# Tracing side-chain replacements in a minibinder for a bacterial DUF559 protein

Our target was a bacterial protein containing a DUF559 domain. The site lay mainly along one of its helices, where hydrophobic side chains sat near acidic ones, and extended to a neighboring strand and loops.

Target sequence: MTDRIFNKNKTKEKRRSLRQKETEAEKITWNRLRGRKFMELKFRRQYSIGEYIVDFYCPELNLVVEIDGLIHFRKENREYDKVRTEFINSLGIKVVRFRNKEVLEDIDTVLAKLKDYISDKR

Starting design, a helical minibinder of 68 residues: QSEADRREQERQLRAALAVLRRRFPGDEALLREHRRRYEALVARGVSMDEFNSRLARILHEMIRRAEQ

Computed backbone of the complex, before any changes:
Amino acid sequence: MTDRIFNKNKTKEKRRSLRQKETEAEKITWNRLRGRKFMELKFRRQYSIGEYIVDFYCPELNLVVEIDGLIHFRKENREYDKVRTEFINSLGIKVVRFRNKEVLEDIDTVLAKLKDYISDKR
Amino acid sequence: QSEADRREQERQLRAALAVLRRRFPGDEALLREHRRRYEALVARGVSMDEFNSRLARILHEMIRRAEQ
């Protein structure tokens, strides 16, 4: 079995592919988060944590917000995502996830849930 | 290598070990092997970009190995 070493070029290609396939849900969410429009918090888009790329990151809260698509149905993607989340959590960073469908149907409800999460975080 | 880079490397090592400890409690040989690979990687003096990539690969490999 050939050992595959994660490298900068592979991460860059993955990051480029995700941007080219940026979902409408991600665009809707970013338009509401950017410019400190949500709770006056600074969010960064497509942020790198170690080798992993996250949809949105708020440094002030050590909080990652992700919009999940259908790619998580496959077993190997689910295991990779579990390890990724565990690693991010072990750095003291919380991850909250919303489905594409939730964002597309009612972004205001998504933002209300996010605000509640931030307010009740313990 | 800068002090900031070394501190970040140690932070990421601790995070990786925490994942392994949570998934495979009591498997001290697994933790020692991961730490050994980390020390070898640090001794080579690779860039932070390469360190991030290789550390992630090591973590995923350790998990696959332990699940067999």

All structures and outcomes here were computed rather than measured, so every effect on binding is a prediction.

At the start, the binder's first helix lay across target Glu86, Phe87, Ser90 and Leu91. Its third helix met target Gly50, Glu51, Tyr52, Tyr80, Val83 and Phe87. Each mutant was compared with the parent sequence, meaning the best design up to that point.

## Histidine 60 to tyrosine and glutamate 67 to serine

The predicted verdict on histidine 60 to tyrosine with glutamate 67 to serine was much worse binding. In the binder's third helix, His60 had hydrogen-bonded to target Tyr52 and rested against Tyr80 and Val83, while Glu67 sat near the like-charged target Glu79. The mutant could not be placed reliably. The longer tyrosine may have spoiled histidine's fit, but the two replacements were not separated.

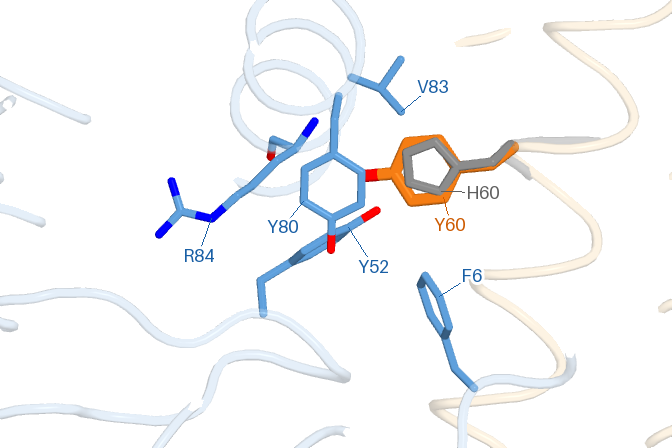
Histidine 60 to tyrosine is overlaid on the parent's pose near target Tyr52, Tyr80 and Val83, with the old side chain gray, the new one orange and target residues blue. Each close-up shows one of several predicted models, with close polar atoms joined by dashes; only those that persist from model to model count as bonds in the text.

## Arginine 22 to glutamine

Relative to the parent sequence, arginine 22 to glutamine was predicted to bind far worse. Binder Arg22, in the first helix, had only grazed target Ser90, yet the mutant had no dependable pose. Losing a positive charge near an acidic surface might have mattered, though so light a contact explained little.

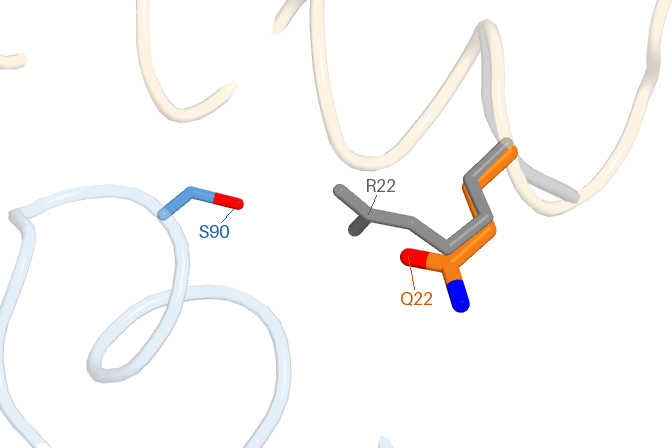
Arginine 22 to glutamine is overlaid on the parent's pose beside target Ser90.

## Glutamate 61 to lysine

With glutamate 61 to lysine, the forecast for binding was impairment. Neither side chain made lasting contact with the target from this position in the third helix, so the contacts did not account for the cost of reversing the charge.

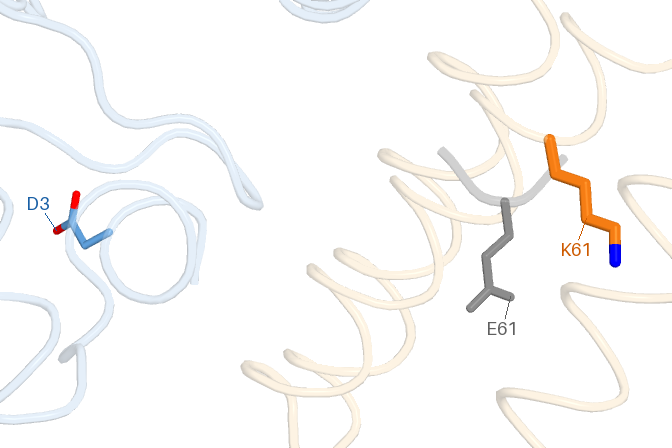
Glutamate 61 to lysine is shown with target Asp3.

## Alanine 15 to asparagine

Alanine 15 to asparagine greatly weakened predicted binding. Binder Ala15 had nestled against target Phe87, Ser90 and Leu91, and the mutant's placement became uncertain. A methyl group suited this largely hydrophobic spot, which probably had no room for more.

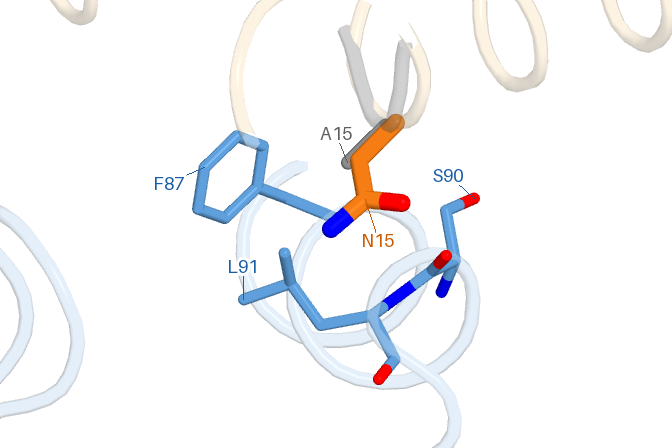
Alanine 15 to asparagine is overlaid on the parent's pose against target Phe87, Ser90 and Leu91.

## Serine 53 to tyrosine

When serine 53 to tyrosine was modeled, the complex was strongly destabilized. Ser53, in the binder's third helix, had just brushed target Glu51. No convincing pose emerged with tyrosine, perhaps because a large ring crowded the edge of the interface.

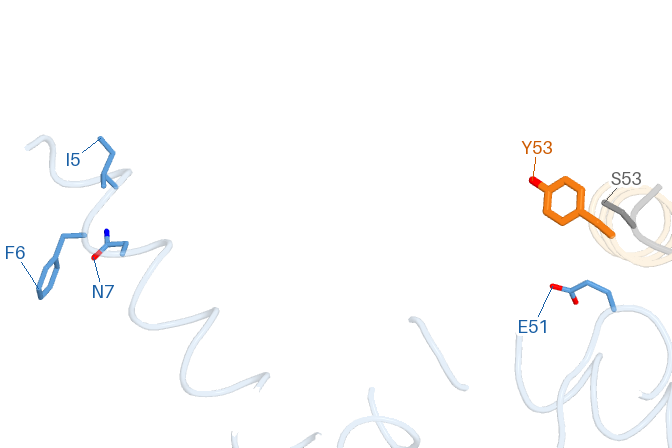
Serine 53 to tyrosine is shown with target Ile5, Phe6, Asn7 and Glu51.

## Asparagine 52 to lysine

For asparagine 52 to lysine, the computed verdict was a steep decline in binding. Binder Asn52 had lain against the target loop at Gly50, and the mutant lacked a reliable pose. Glycine leaves its backbone accessible, which a short amide presumably suited better than a long, charged chain.

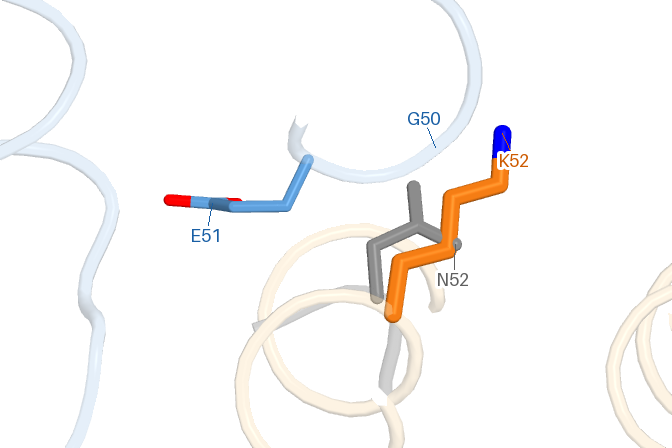
Asparagine 52 to lysine is overlaid on the parent's pose near target Gly50 and Glu51.

## Alanine 16 to asparagine and glutamate 67 to aspartate

Compared with the parent sequence, alanine 16 to asparagine with glutamate 67 to aspartate was expected to bind much worse. Binder Ala16 had touched target Phe87, and aspartate preserved the negative charge that had been near target Glu79. The mutant's pose was unresolved. A polar amide beside the aromatic ring was a plausible problem, but neither replacement was tested alone.

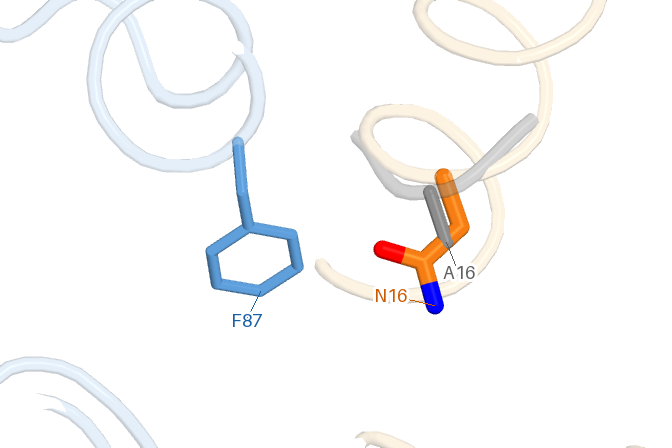
Alanine 16 to asparagine is overlaid on the parent's pose beside target Phe87.

## Alanine 56 to serine and glutamate 67 to serine

With alanine 56 to serine and glutamate 67 to serine, the forecast for binding was improvement. In the third helix, Ser56 stayed against target Glu51, as alanine had. Ser67 made no persistent contact, and the like-charge pairing with target Glu79 disappeared. Relief of repulsion was a reasonable explanation, although the credit belonged to the pair. Both replacements were carried forward into the new parent sequence.

Because Ser67 was tolerated here, Tyr60 became the likelier cause of the first mutant's loss.

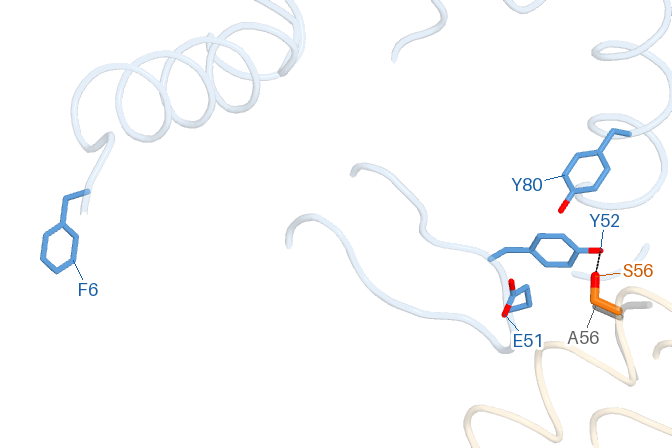
Alanine 56 to serine is shown with target Phe6, Glu51, Tyr52 and Tyr80.

## Serine 56 to leucine

Serine 56 to leucine sharply weakened modeled binding. Binder Ser56 had fitted against target Glu51, whereas leucine left the complex without a trustworthy pose. Alanine and serine had both been accommodated, suggesting that this position needed a small side chain.

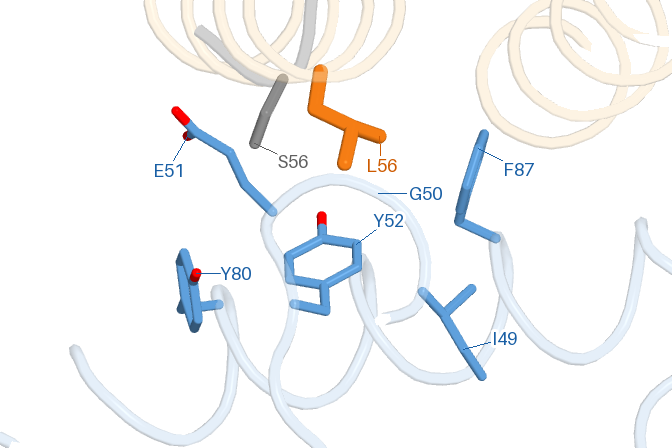
Serine 56 to leucine is shown with target Gly50, Glu51, Tyr52, Tyr80 and Phe87.

## Arginine 44 to glutamine

When arginine 44 to glutamine was modeled, the complex was greatly destabilized. This position, in the binder's second helix, held no stable contact with the target before or after. The contacts offered no explanation.

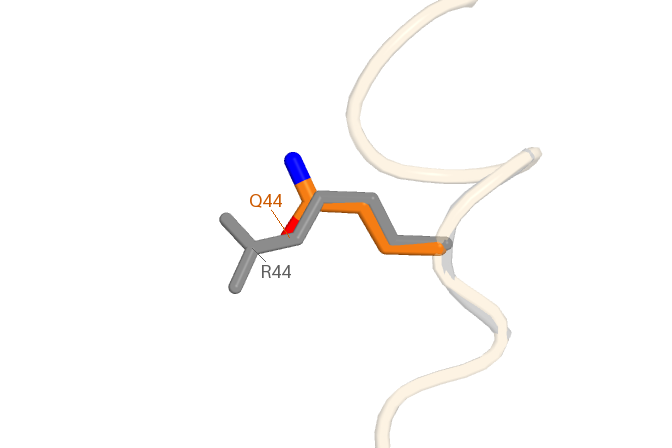
Arginine 44 to glutamine is shown with the old binder laid onto the new pose and no target residue close enough to draw.

## Alanine 18 to glutamate and arginine 23 to glutamate

The predicted verdict on alanine 18 to glutamate with arginine 23 to glutamate was far poorer binding. In the parent's first helix, Ala18 had skimmed target Ser90, and Arg23 had formed salt bridges with target Glu79 and Glu86. The mutant could not be positioned with confidence. Reversing the charge at position 23 probably turned attraction into repulsion, though Glu18 may also have contributed.

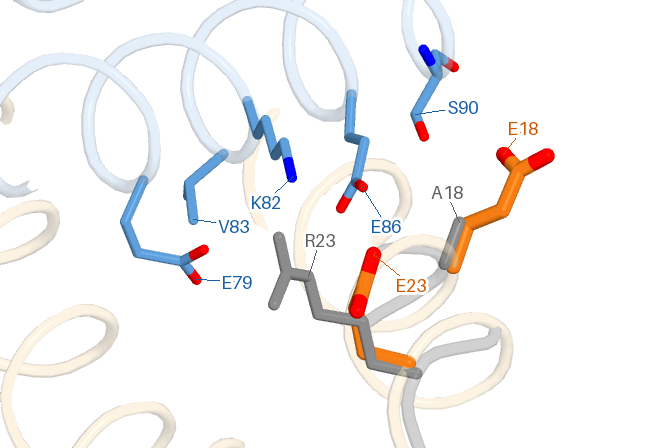
Alanine 18 to glutamate and arginine 23 to glutamate are overlaid on the parent's pose near target Glu79, Lys82, Glu86 and Ser90.

## Glutamine 12 to serine

Against the parent sequence, glutamine 12 to serine was predicted to bind far worse. Gln12, in the binder's first helix, had leaned on target Phe87, and the mutant found no secure pose. Serine was probably too short to cover the ring as glutamine had.

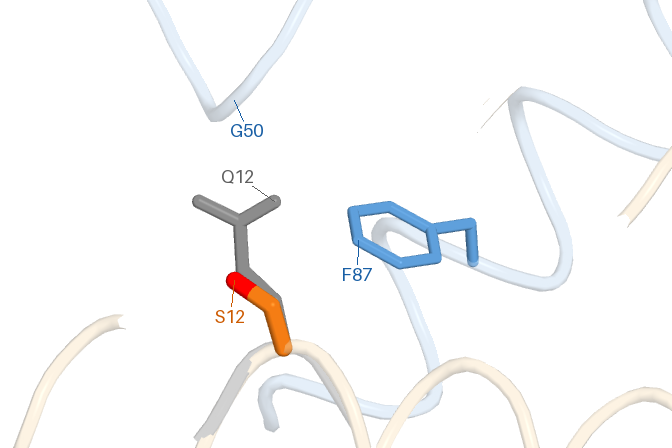
Glutamine 12 to serine is overlaid on the parent's pose near target Gly50 and Phe87.

## Histidine 34 to phenylalanine

With histidine 34 to phenylalanine, the computed result was improved binding. Neither residue engaged the target consistently from the second helix. Phenylalanine may have helped the binder's own helices pack, but the interface contacts could not show that. This replacement joined the parent sequence.

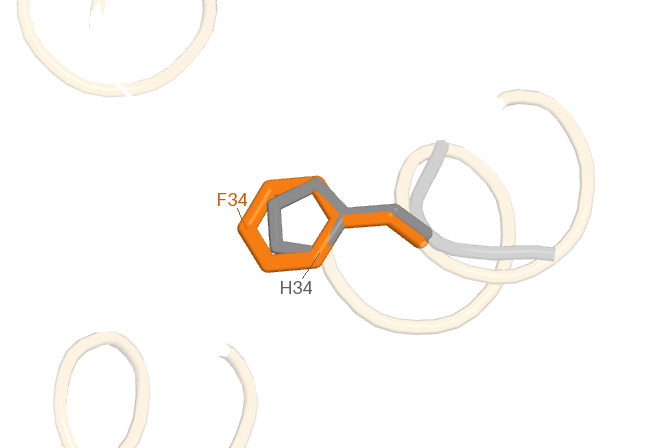
Histidine 34 to phenylalanine is shown with no target residue close enough to draw.

## Arginine 44 to glutamine alongside phenylalanine 34

Arginine 44 to glutamine, now in the Phe34 binder, had essentially no effect on predicted binding and was not kept. Again, neither side chain held on to the target. The same replacement had been very costly earlier, so its effect apparently depended on the surrounding sequence or on variability in the predictions.

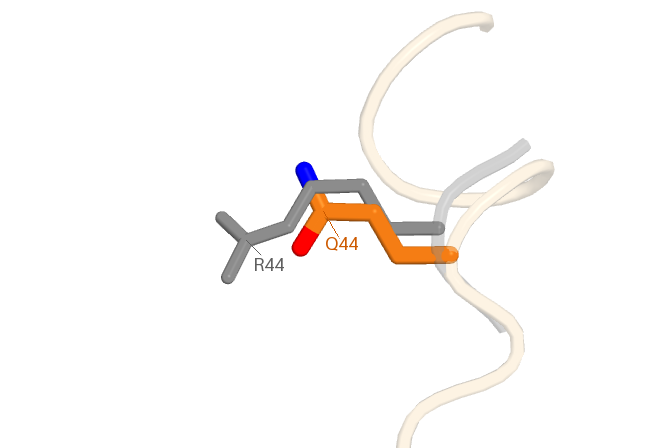
Arginine 44 to glutamine is shown with no target residue near enough to appear.

## Alanine 15 to valine

When alanine 15 to valine was modeled, the complex was severely destabilized. Binder Ala15 had still been tucked against target Phe87, Ser90 and Leu91, and valine yielded no credible pose. Polar asparagine and hydrophobic valine had now fared alike, pointing to size as the likely limit.

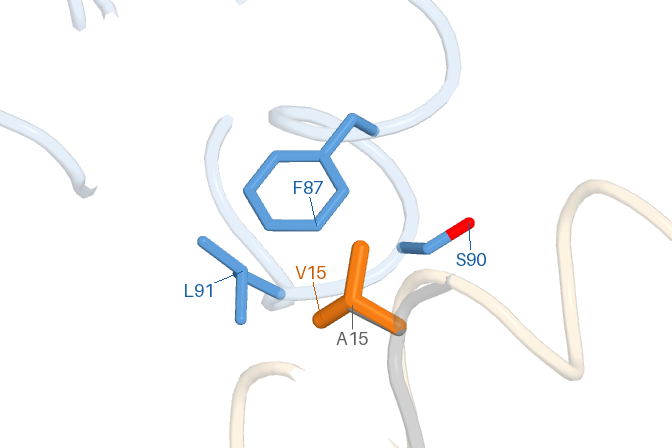
Alanine 15 to valine is overlaid on the parent's pose against target Phe87, Ser90 and Leu91.

## Glutamine 12 to lysine

For glutamine 12 to lysine, the predicted verdict was much weaker binding. Binder Gln12 had covered part of target Phe87, and the mutant's placement was uncertain. Lysine had the reach that serine lacked, so length alone seemed insufficient; glutamine's shape and neutral amide may both have mattered.

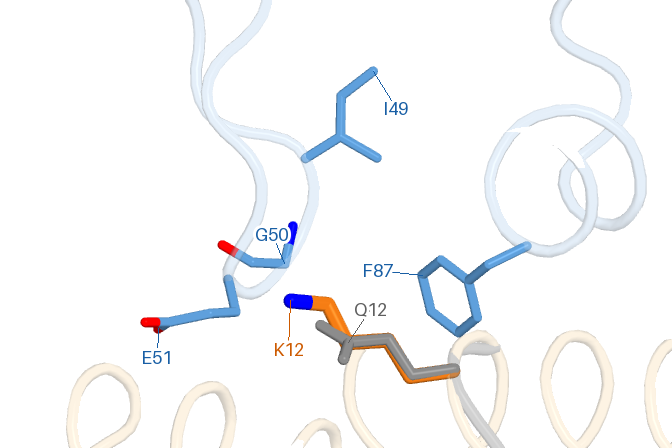
Glutamine 12 to lysine is overlaid on the parent's pose near target Ile49, Gly50, Glu51 and Phe87.

## What the predictions favored at this site

The best design overall carried histidine 34 to phenylalanine, alanine 56 to serine and glutamate 67 to serine. It was predicted to bind far better than the starting design, with a confidently modeled interface.

Final sequence: QSEADRREQERQLRAALAVLRRRFPGDEALLREFRRRYEALVARGVSMDEFNSRLSRILHEMIRRASQ

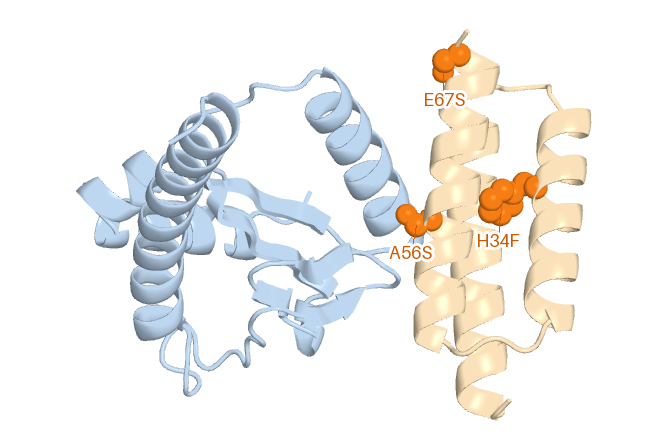
The whole final complex is shown with the target pale blue, the binder pale orange and the side chains that differ from the start as orange spheres.

In the binder's first helix, the predictions favored tiny Ala15 against target Phe87, Ser90 and Leu91, and neutral Gln12 over Phe87. Binder Val19 added hydrophobic contact at Phe87, and Arg11 rested on Leu91. Positively charged Arg23 paired with target Glu79 and Glu86.

In the third helix, they favored the short amide of Asn52, which hydrogen-bonded to the backbone of target Gly50, and a small residue at 56 against target Glu51. Binder His60 hydrogen-bonded to target Tyr52 and lay against Tyr80 and Val83, while hydrophobic Leu59 and Ile63 also covered Val83. Away from the interface, Phe34 was preferred, as were the original Arg22 and Glu61 at or beyond its margins.

The predictions argued against added bulk at binder positions 15, 53 and 56, lysine at 12 or 52, and serine at 12. More tentatively, since the evidence came from paired replacements, they disfavored tyrosine at 60, asparagine at 16, and acidic side chains at 23 or 67, near the target's glutamates.